Engineer: The surface to cover is a helical face and nearby loops, including the C-terminal tail, of a YybH family protein from an unclassified Bradyrhizobium.

The target sequence is: MSPLPVANTDIVQFFRHWLESFAGYVREVDYASARPLFHPDVLAFGTHNDVIPGLDQWVSTQWNNVWPKTTDFHFVLDQTSILASADGTMATVIAPWASTGYHPDGSPFPRPGRATMVFARNGETWLCVHSHMSLNRGVPQASHANRPVKAW

The starting two-helix minibinder is: MKNIKKLFKILFEKFDKLLELENEVYKEEPTEPNQKLMKLVRKMKKETIEMYQEAFKIEAKLRQ

The two are predicted to dock like this:
């Protein structure tokens, strides 16, 4: 039986830290720091859209509608798997995530989901080239209220 | 390859310590000094990820 192509320790640790960094940028609504993590032609699935081609379109449609309206976005690293191609040029991150959404009356609800993200060493740098994020079944699609935010 | 592995270990430990510190600062009131501290910690985390990328470039050349 051939085992899953689990990435080596250095790649696993890098992507665990990549996920922590990206989740931090989501919580901070820090597009400027998050953008360089992605190929400019990244292909994304939103939670309800067909393929979103390119980072600019993904930011303008998905990020703008989600990041400012949710809190506490984080990956569940204990349940995260990181696979890599034999030549170490492609990697796939499979990670559950969770956040808090808000009803129109401001009451919170749990907003868990899953991510599959594909990375390529474009030249010598790892960039995310595909992101597929979905909500768990039964989670409300929209988050409505202004989130409670610290001044940082 | 032995020294590049040591570098990765240093970077991993640095990032983890910065993440722990960020979480501790986040629990404080956002006073002006605490905001400056948070900005510095976040900058250091961002630079550490960039250093990972540089380390991967070096590792790629060592594999050739």
């Amino acid at each position: 039986m051939s085992p899953l192509p689990v990435a080596n320790t250095d790649i696993v640790q890098f992507f665990r830290h990549w996920l922590e960094s990206f989740a931090g940028y989501v919580r901070e609504v820090d597009y400027a720091s998050a953008r360089p993590l992605f190929h400019p032609d990244v292909l994304a699935f939103g939670t309800h859209n067909d393929v979103i081609p390119g980072l600019d379109q993904w930011v303008s449609t998905q990020w703008n509608n989600v990041w400012p309206k949710t809190t506490d976005f984080h990956f569940v690293l204990d349940q995260t798997s990181i696979l890599a191609s034999a030549d170490g040029t492609m990697a796939t991150v499979i990670a559950p995530w969770a956040s808090t959404g808000y009803h129109p009356d401001g009451s919170p609800f749990p907003r868990p989901g899953r991510a599959t993200m594909v990375f390529a060493r474009n030249g010598e740098t790892w960039l995310c080239v595909h992101s597929h994020m979905s909500l768990n079944r039964g989670v409300p699609q929209a988050s409505h209220a202004n989130r409670p935010v610290k001044a940082w | 390859m032995k020294n590049i592995k040591k570098l990765f270990k240093i970077l991993f430990e640095k990032f983890d310590k910065l993440l722990e510190l960020e979480n501790e600062v986040y629990k404080e009131e956002p006073t002006e000094p605490n905001q400056k501290l948070m900005k510095l910690v976040r900058k250091m985390k961002k630079e550490t990820i960039e250093m990972y990328q540089e380390a991967f470039k070096i590792e790629a050349k060592l594999r050739q």

Analyst: All structures and outcomes here are computed, not measured. The binder meets the target's helices around Asp10, Phe14 and His17, a loop around Trp126, and the tail at Trp152.

Engineer: One design combines Phe8Tyr, Leu19Lys and Gln53Met. Phe8 touches target Asp10, Leu19 touches target Glu20, and Gln53 meets target Phe14, Thr125 and Trp126, hydrogen-bonding to the Trp126 backbone. What happens?

Analyst: It is predicted to bind far worse, with no reliable placement on the target. Methionine cannot make that hydrogen bond, but the blame could lie with any of these swaps.

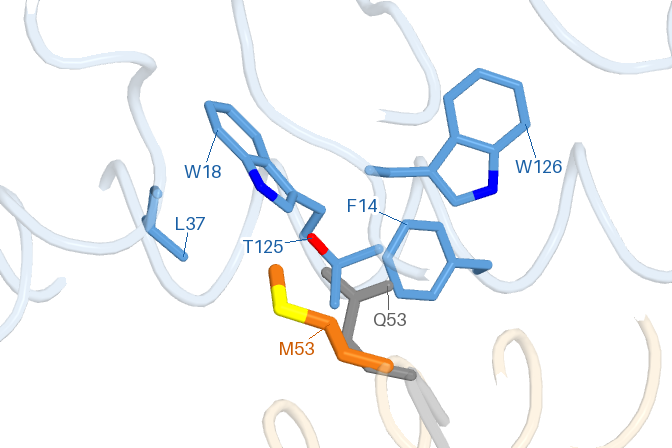
Gln53Met near target Phe14, Thr125 and Trp126, with the old side chain gray, the new one orange and target residues blue. The close-ups each come from a single predicted structure, whose polar contacts are dashed; the description keeps to bonds found in a majority of the models.

Engineer: What about Glu13Ser, Glu28Leu and Tyr52Ile? Binder Glu13 has no lasting contact, binder Glu28 has a backbone hydrogen bond with target Lys150, and Tyr52 lies against target Phe14 and His17, hydrogen-bonding to the latter.

Analyst: The calculation strongly disfavors this design and leaves its position uncertain. The swaps cannot be judged separately.

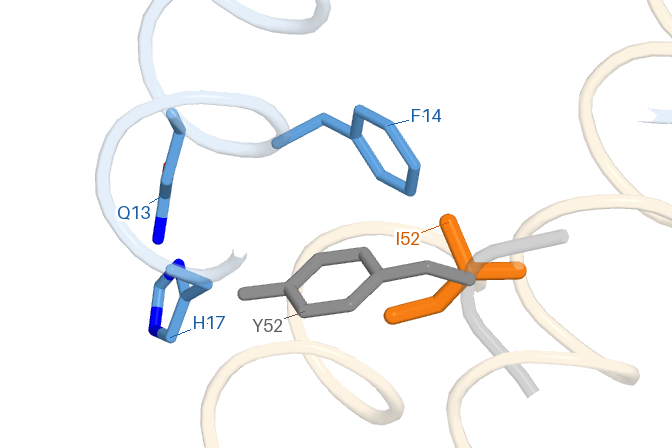
Tyr52Ile beside target Gln13, Phe14 and His17.

Engineer: Take Asp16Leu, Gln53Leu and Lys57Thr. Asp16 hydrogen-bonds to target His17, Gln53 to the target's Trp126 backbone, and Lys57 rests against target Glu124.

Analyst: This is a much poorer predicted binder, without a dependable pose. Neither leucine side chain can hydrogen-bond, which may matter, though no swap is isolated.

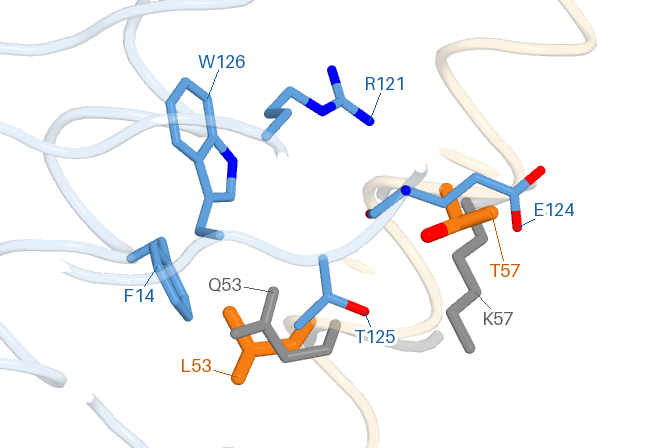
Gln53Leu and Lys57Thr near target Phe14, Glu124, Thr125 and Trp126.

Engineer: And Glu22Gln, Lys46Ala and Ile49Leu? Glu22 sits near the similarly charged target Glu28, Lys46 grazes target Tyr25 and Ser33, and Ile49 touches target His17.

Analyst: They are predicted to destabilize the complex greatly, and no clear arrangement emerges. The old contacts offer little explanation. The starting design remains the parent sequence, the best so far.

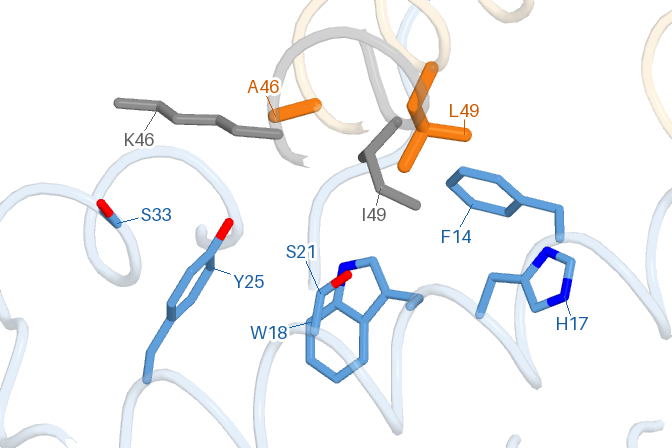
Ile49Leu and Lys46Ala near target His17, Tyr25 and Ser33.

Engineer: Suppose Ile49Leu, beside target His17, comes with Asn23Lys and Gln35Lys. Asn23 has no persistent contact, and Gln35 brushes target Ala151 and Trp152.

Analyst: That is a better predicted binder and becomes the parent sequence. Leu49 reaches target Phe14 and Trp18 as well as His17, and binder Lys46 gains a hydrogen bond to target Ser33. The new lysines touch no more than their predecessors. Leucine plausibly fits the aromatic patch better, though the credit is shared. The previous loss now seems more likely to involve Glu22Gln or Lys46Ala.

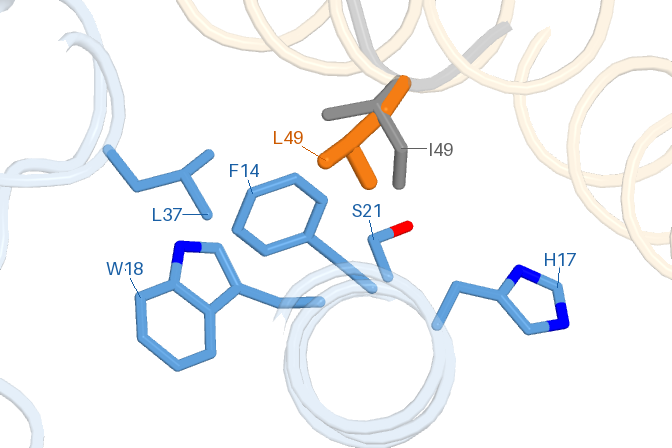
Ile49Leu among target Phe14, His17 and Trp18.

Engineer: How does Gln53Asn fare alone? Gln53 touches target Phe14, Thr125 and Trp126 and bonds to that tryptophan's backbone.

Analyst: Predicted binding is about the same, so Gln53 stays. Asparagine keeps the hydrogen bond and the Thr125 contact but gives up the aromatic packing, suggesting that the amide matters more than the reach.

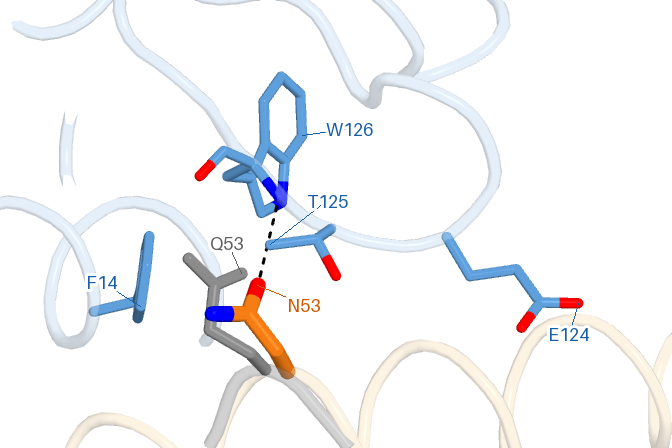
Gln53Asn near target Phe14, Thr125 and Trp126.

Engineer: Met38, on the binder's second helix, leans on target Trp152. What does Met38Ile do?

Analyst: It is predicted to bind far worse, with no trustworthy pose. Isoleucine is also hydrophobic, but it is shorter and branches near the backbone, so it probably cannot follow the tryptophan ring as flexible methionine does.

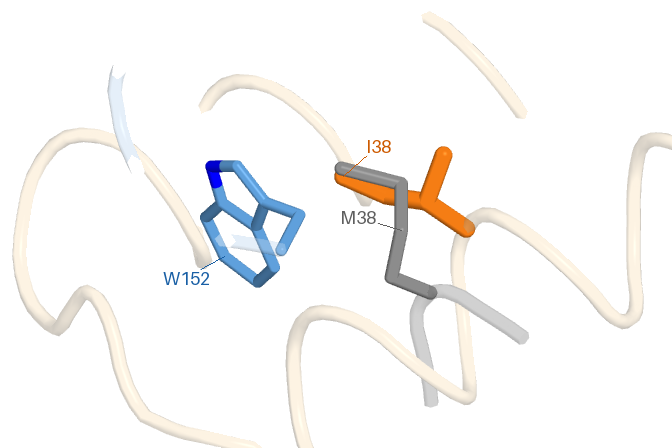
Met38Ile beside target Trp152.

Engineer: Then Tyr26Lys? Tyr26 contacts target Lys150 and Trp152, with a backbone hydrogen bond to Lys150.

Analyst: The calculation is essentially indifferent, and tyrosine stays. Lys26 loses the Lys150 contacts and approaches the positive target Arg27, but still touches Trp152, while binder Pro30 gains contact with target Ala151. Lysine's hydrocarbon stem may substitute for the ring.

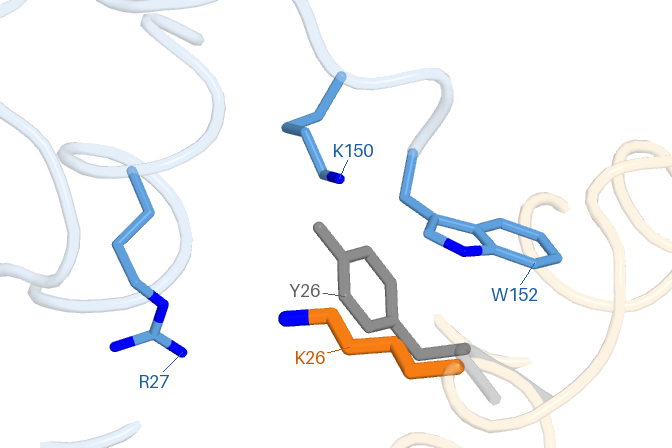
Tyr26Lys near target Arg27, Lys150 and Trp152.

Engineer: Phe15, on the binder's first helix, lies against target His17 and Glu20. What about Phe15Tyr?

Analyst: The swap is predicted to stabilize the complex and joins the parent sequence. Tyr15 keeps that packing and hydrogen-bonds to target Ser21 and to the backbone at His17 and Ser21. The added hydroxyl likely helps because polar partners lie just beyond the ring. Binder Tyr26 also gains a hydrogen bond to target Lys150, and Lys35 settles against target Trp152.

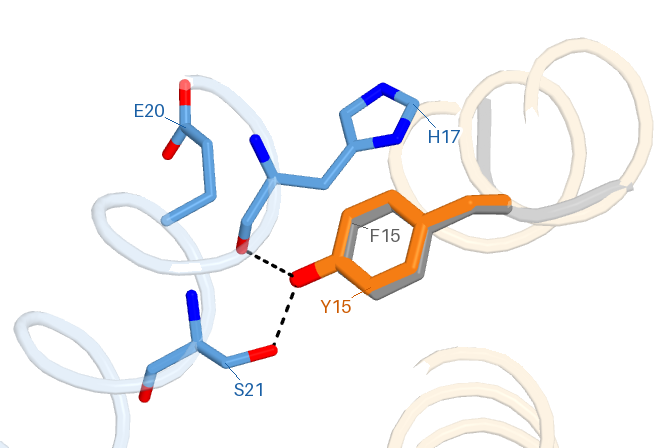
Phe15Tyr beside target His17, Glu20 and Ser21.

Engineer: Consider Phe56Asp. Phe56 nestles among target Ile11, Phe14, Arg121 and Trp126.

Analyst: It is strongly disfavored by the calculation, and its placement is unresolved. Aspartate could in principle pair with Arg121, but putting a small charged group in this largely hydrophobic site probably costs both packing and hydration.

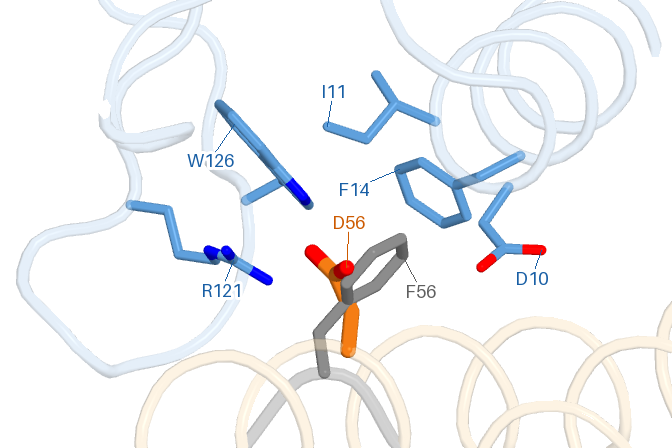
Phe56Asp among target Ile11, Phe14, Arg121 and Trp126.

Engineer: Binder Arg42 lies along target Glu28 and forms a salt bridge with it. How does Arg42Met compare?

Analyst: It is a poorer predicted binder and is dropped. Met42 still touches Glu28 but cannot pair with its charge. A nonpolar group beside a carboxylate may be a poor match.

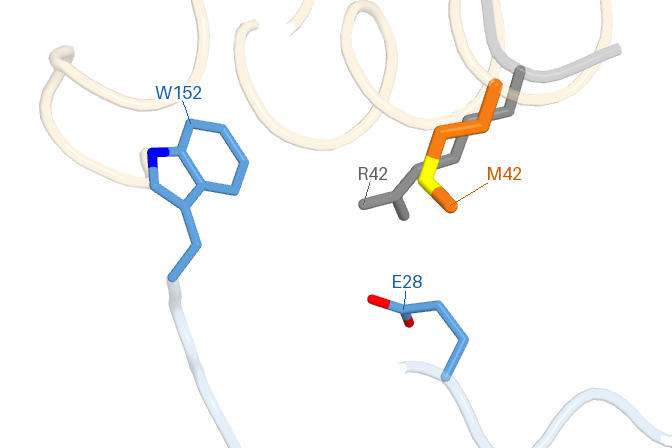
Arg42Met near target Glu28 and Trp152.

Engineer: Now Asn3Gly, Tyr26Arg and Leu49Phe. Asn3 has no regular contact, Tyr26 engages target Lys150 and Trp152, and Leu49 touches target Phe14, His17 and Trp18.

Analyst: Together they are predicted to bind worse. Arg26 loses Trp152 and sits near the positive target Arg27 and Lys150. Phe49 additionally reaches target Leu37, but binder Gln53 loses its packing with target Phe14 and Trp126. Repulsion, crowding or glycine's weak helix preference could each contribute.

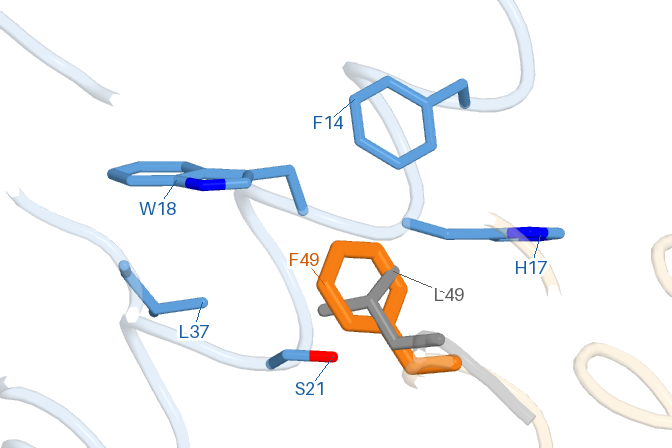
Leu49Phe among target Phe14, His17, Trp18 and Leu37.

Engineer: What of Phe8Lys, where the binder's ring rests against target Asp10?

Analyst: It is predicted to destabilize the complex severely, leaving no credible pose despite the opposite charge nearby. The Asp10 contact hardly explains this; perhaps the ring also supports the binder's own helices.

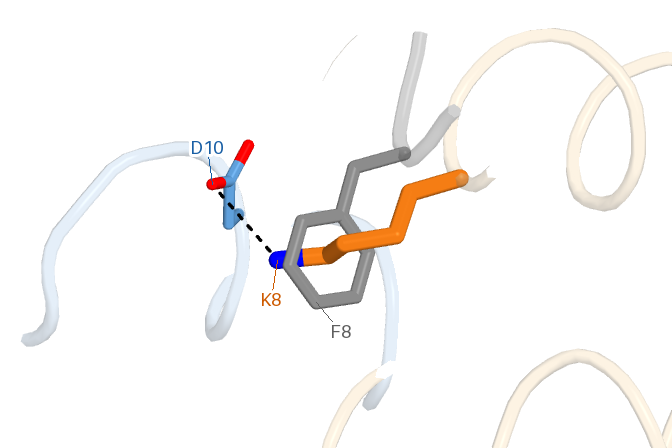
Phe8Lys beside target Asp10.

Engineer: And Tyr52Ser? Tyr52 contacts target Phe14 and His17 and hydrogen-bonds to the histidine.

Analyst: The calculation favors it, so it enters the parent sequence. Ser52 keeps only the Phe14 contact, while binder Phe12 gains packing against target Phe14 and Asp10. Removing the bulky ring may let the first helix sit closer, outweighing the lost hydrogen bond.

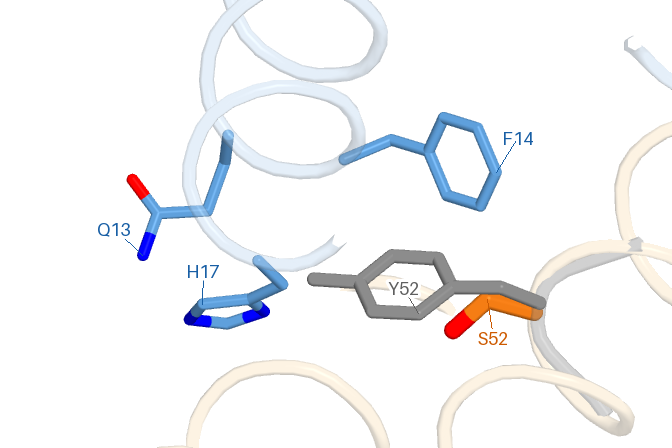
Tyr52Ser beside target Gln13, Phe14 and His17.

Engineer: Binder Lys46 touches target Ser33. Does Lys46Gln matter?

Analyst: Predicted binding barely moves, and lysine stays. Gln46 touches target Tyr25 instead, so a long polar side chain seems sufficient, charged or not.

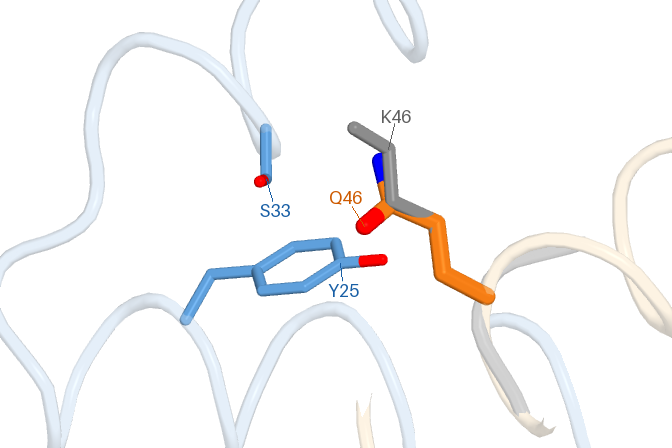
Lys46Gln near target Tyr25 and Ser33.

Engineer: How about Tyr26Phe, with Tyr26 against target Lys150 and Trp152?

Analyst: It is neither favored nor disfavored, so the parent sequence stands. Phe26 touches Trp152 and has a backbone hydrogen bond with Lys150. The hydroxyl appears dispensable.

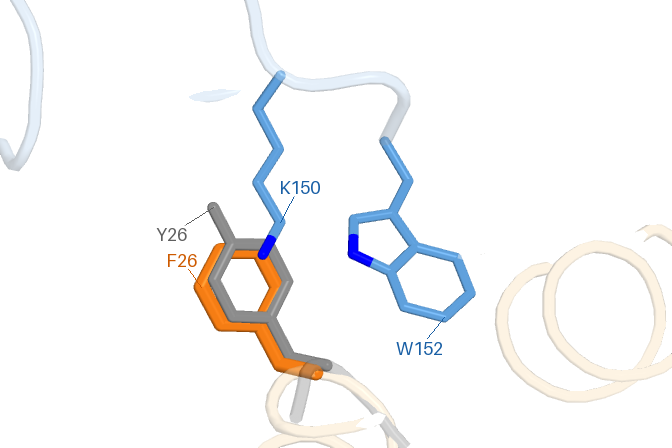
Tyr26Phe beside target Lys150 and Trp152.

Engineer: What does Arg42Gln do, given Arg42's salt bridge to target Glu28?

Analyst: It is a comparable predicted binder and is not adopted. Gln42 holds no lasting target contact, so losing the bridge cannot by itself explain methionine's result. Polarity may matter more than charge here.

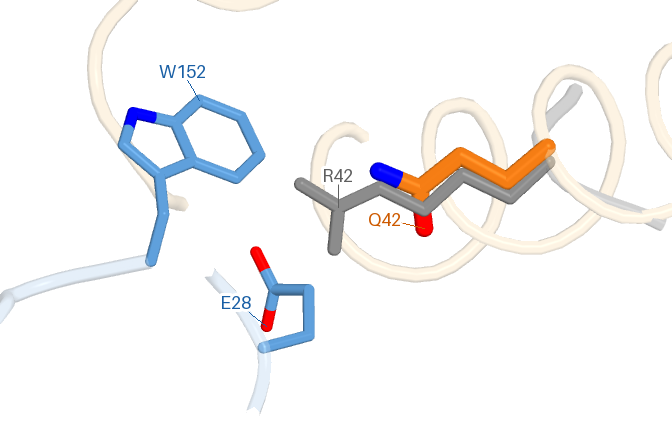
Arg42Gln near target Glu28 and Trp152.

Engineer: Binder Asn34 borders target Trp152. What about Asn34Ser?

Analyst: The complex is predicted to be about as stable, and asparagine stays. Serine still touches Trp152, while binder Glu28 and Pro30 pick up contacts with target Lys150. Either small polar residue seems to fit.

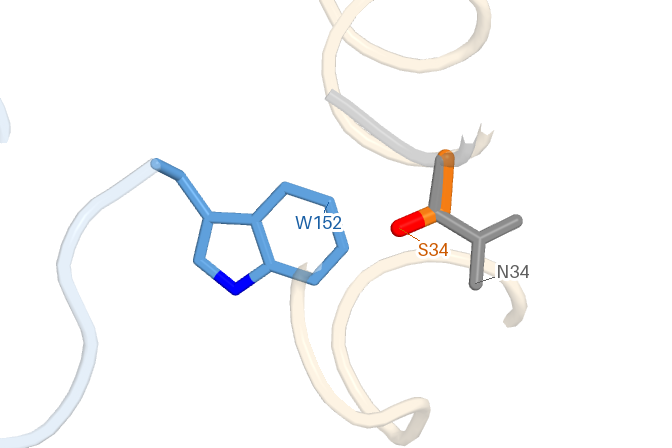
Asn34Ser beside target Trp152.

Engineer: And Lys35Val, where Lys35 also touches target Trp152?

Analyst: It is predicted to bind much the same and is not kept. Valine retains the contact, and binder Arg42 now meets Trp152 too. The lysine's charge seems unnecessary.

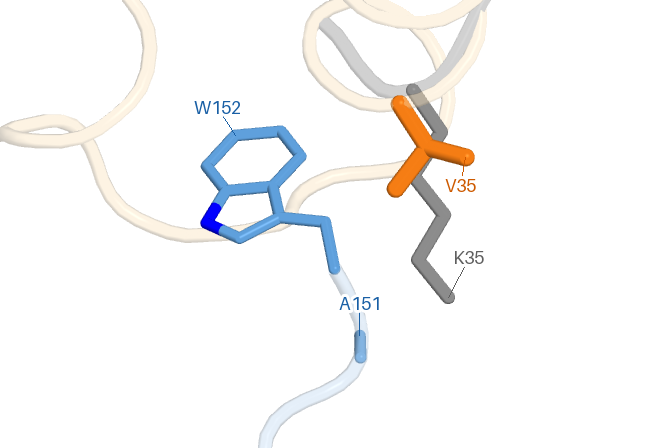
Lys35Val near target Ala151 and Trp152.

Engineer: Which design is best overall?

Analyst: The one carrying Phe15Tyr, Asn23Lys, Gln35Lys, Ile49Leu and Tyr52Ser. It is a far better predicted binder than the start, with a confidently modelled interface.

Its sequence is: MKNIKKLFKILFEKYDKLLELEKEVYKEEPTEPNKKLMKLVRKMKKETLEMSQEAFKIEAKLRQ

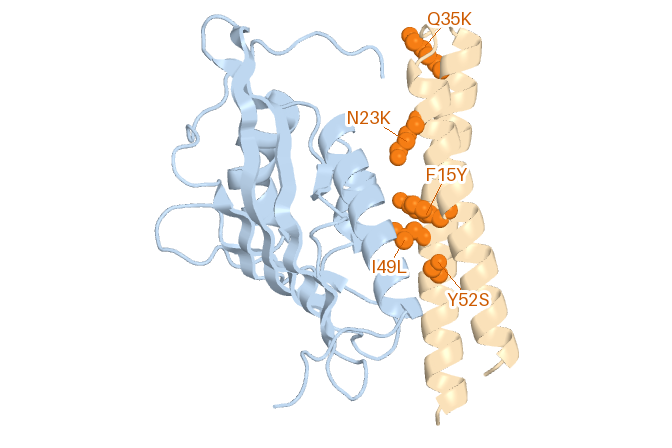
The whole final complex, target pale blue and binder pale orange, with side chains that differ from the start as orange spheres.

Engineer: So what does this target want from a binder?

Analyst: The predictions favor hydrophobic cover for the target's aromatic patch: binder Phe56 against Ile11, Phe14 and Trp126, and Leu49 against Phe14, His17 and Trp18, though that leucine never appears as a lone swap. They prefer small serine to tyrosine at binder position 52, apparently making room for Phe12, and tyrosine at 15 to reach target Ser21. An amide at 53 preserves the bond to the target's Trp126 backbone.

At target Trp152, they favor flexible Met38, while binder positions 26, 34 and 35 accept some variety. Long polar residues suit 42 and 46. They argue against replacing Phe8 or Phe56 with a charged residue, even with an opposite charge nearby, and against isoleucine at 38 or methionine at 42.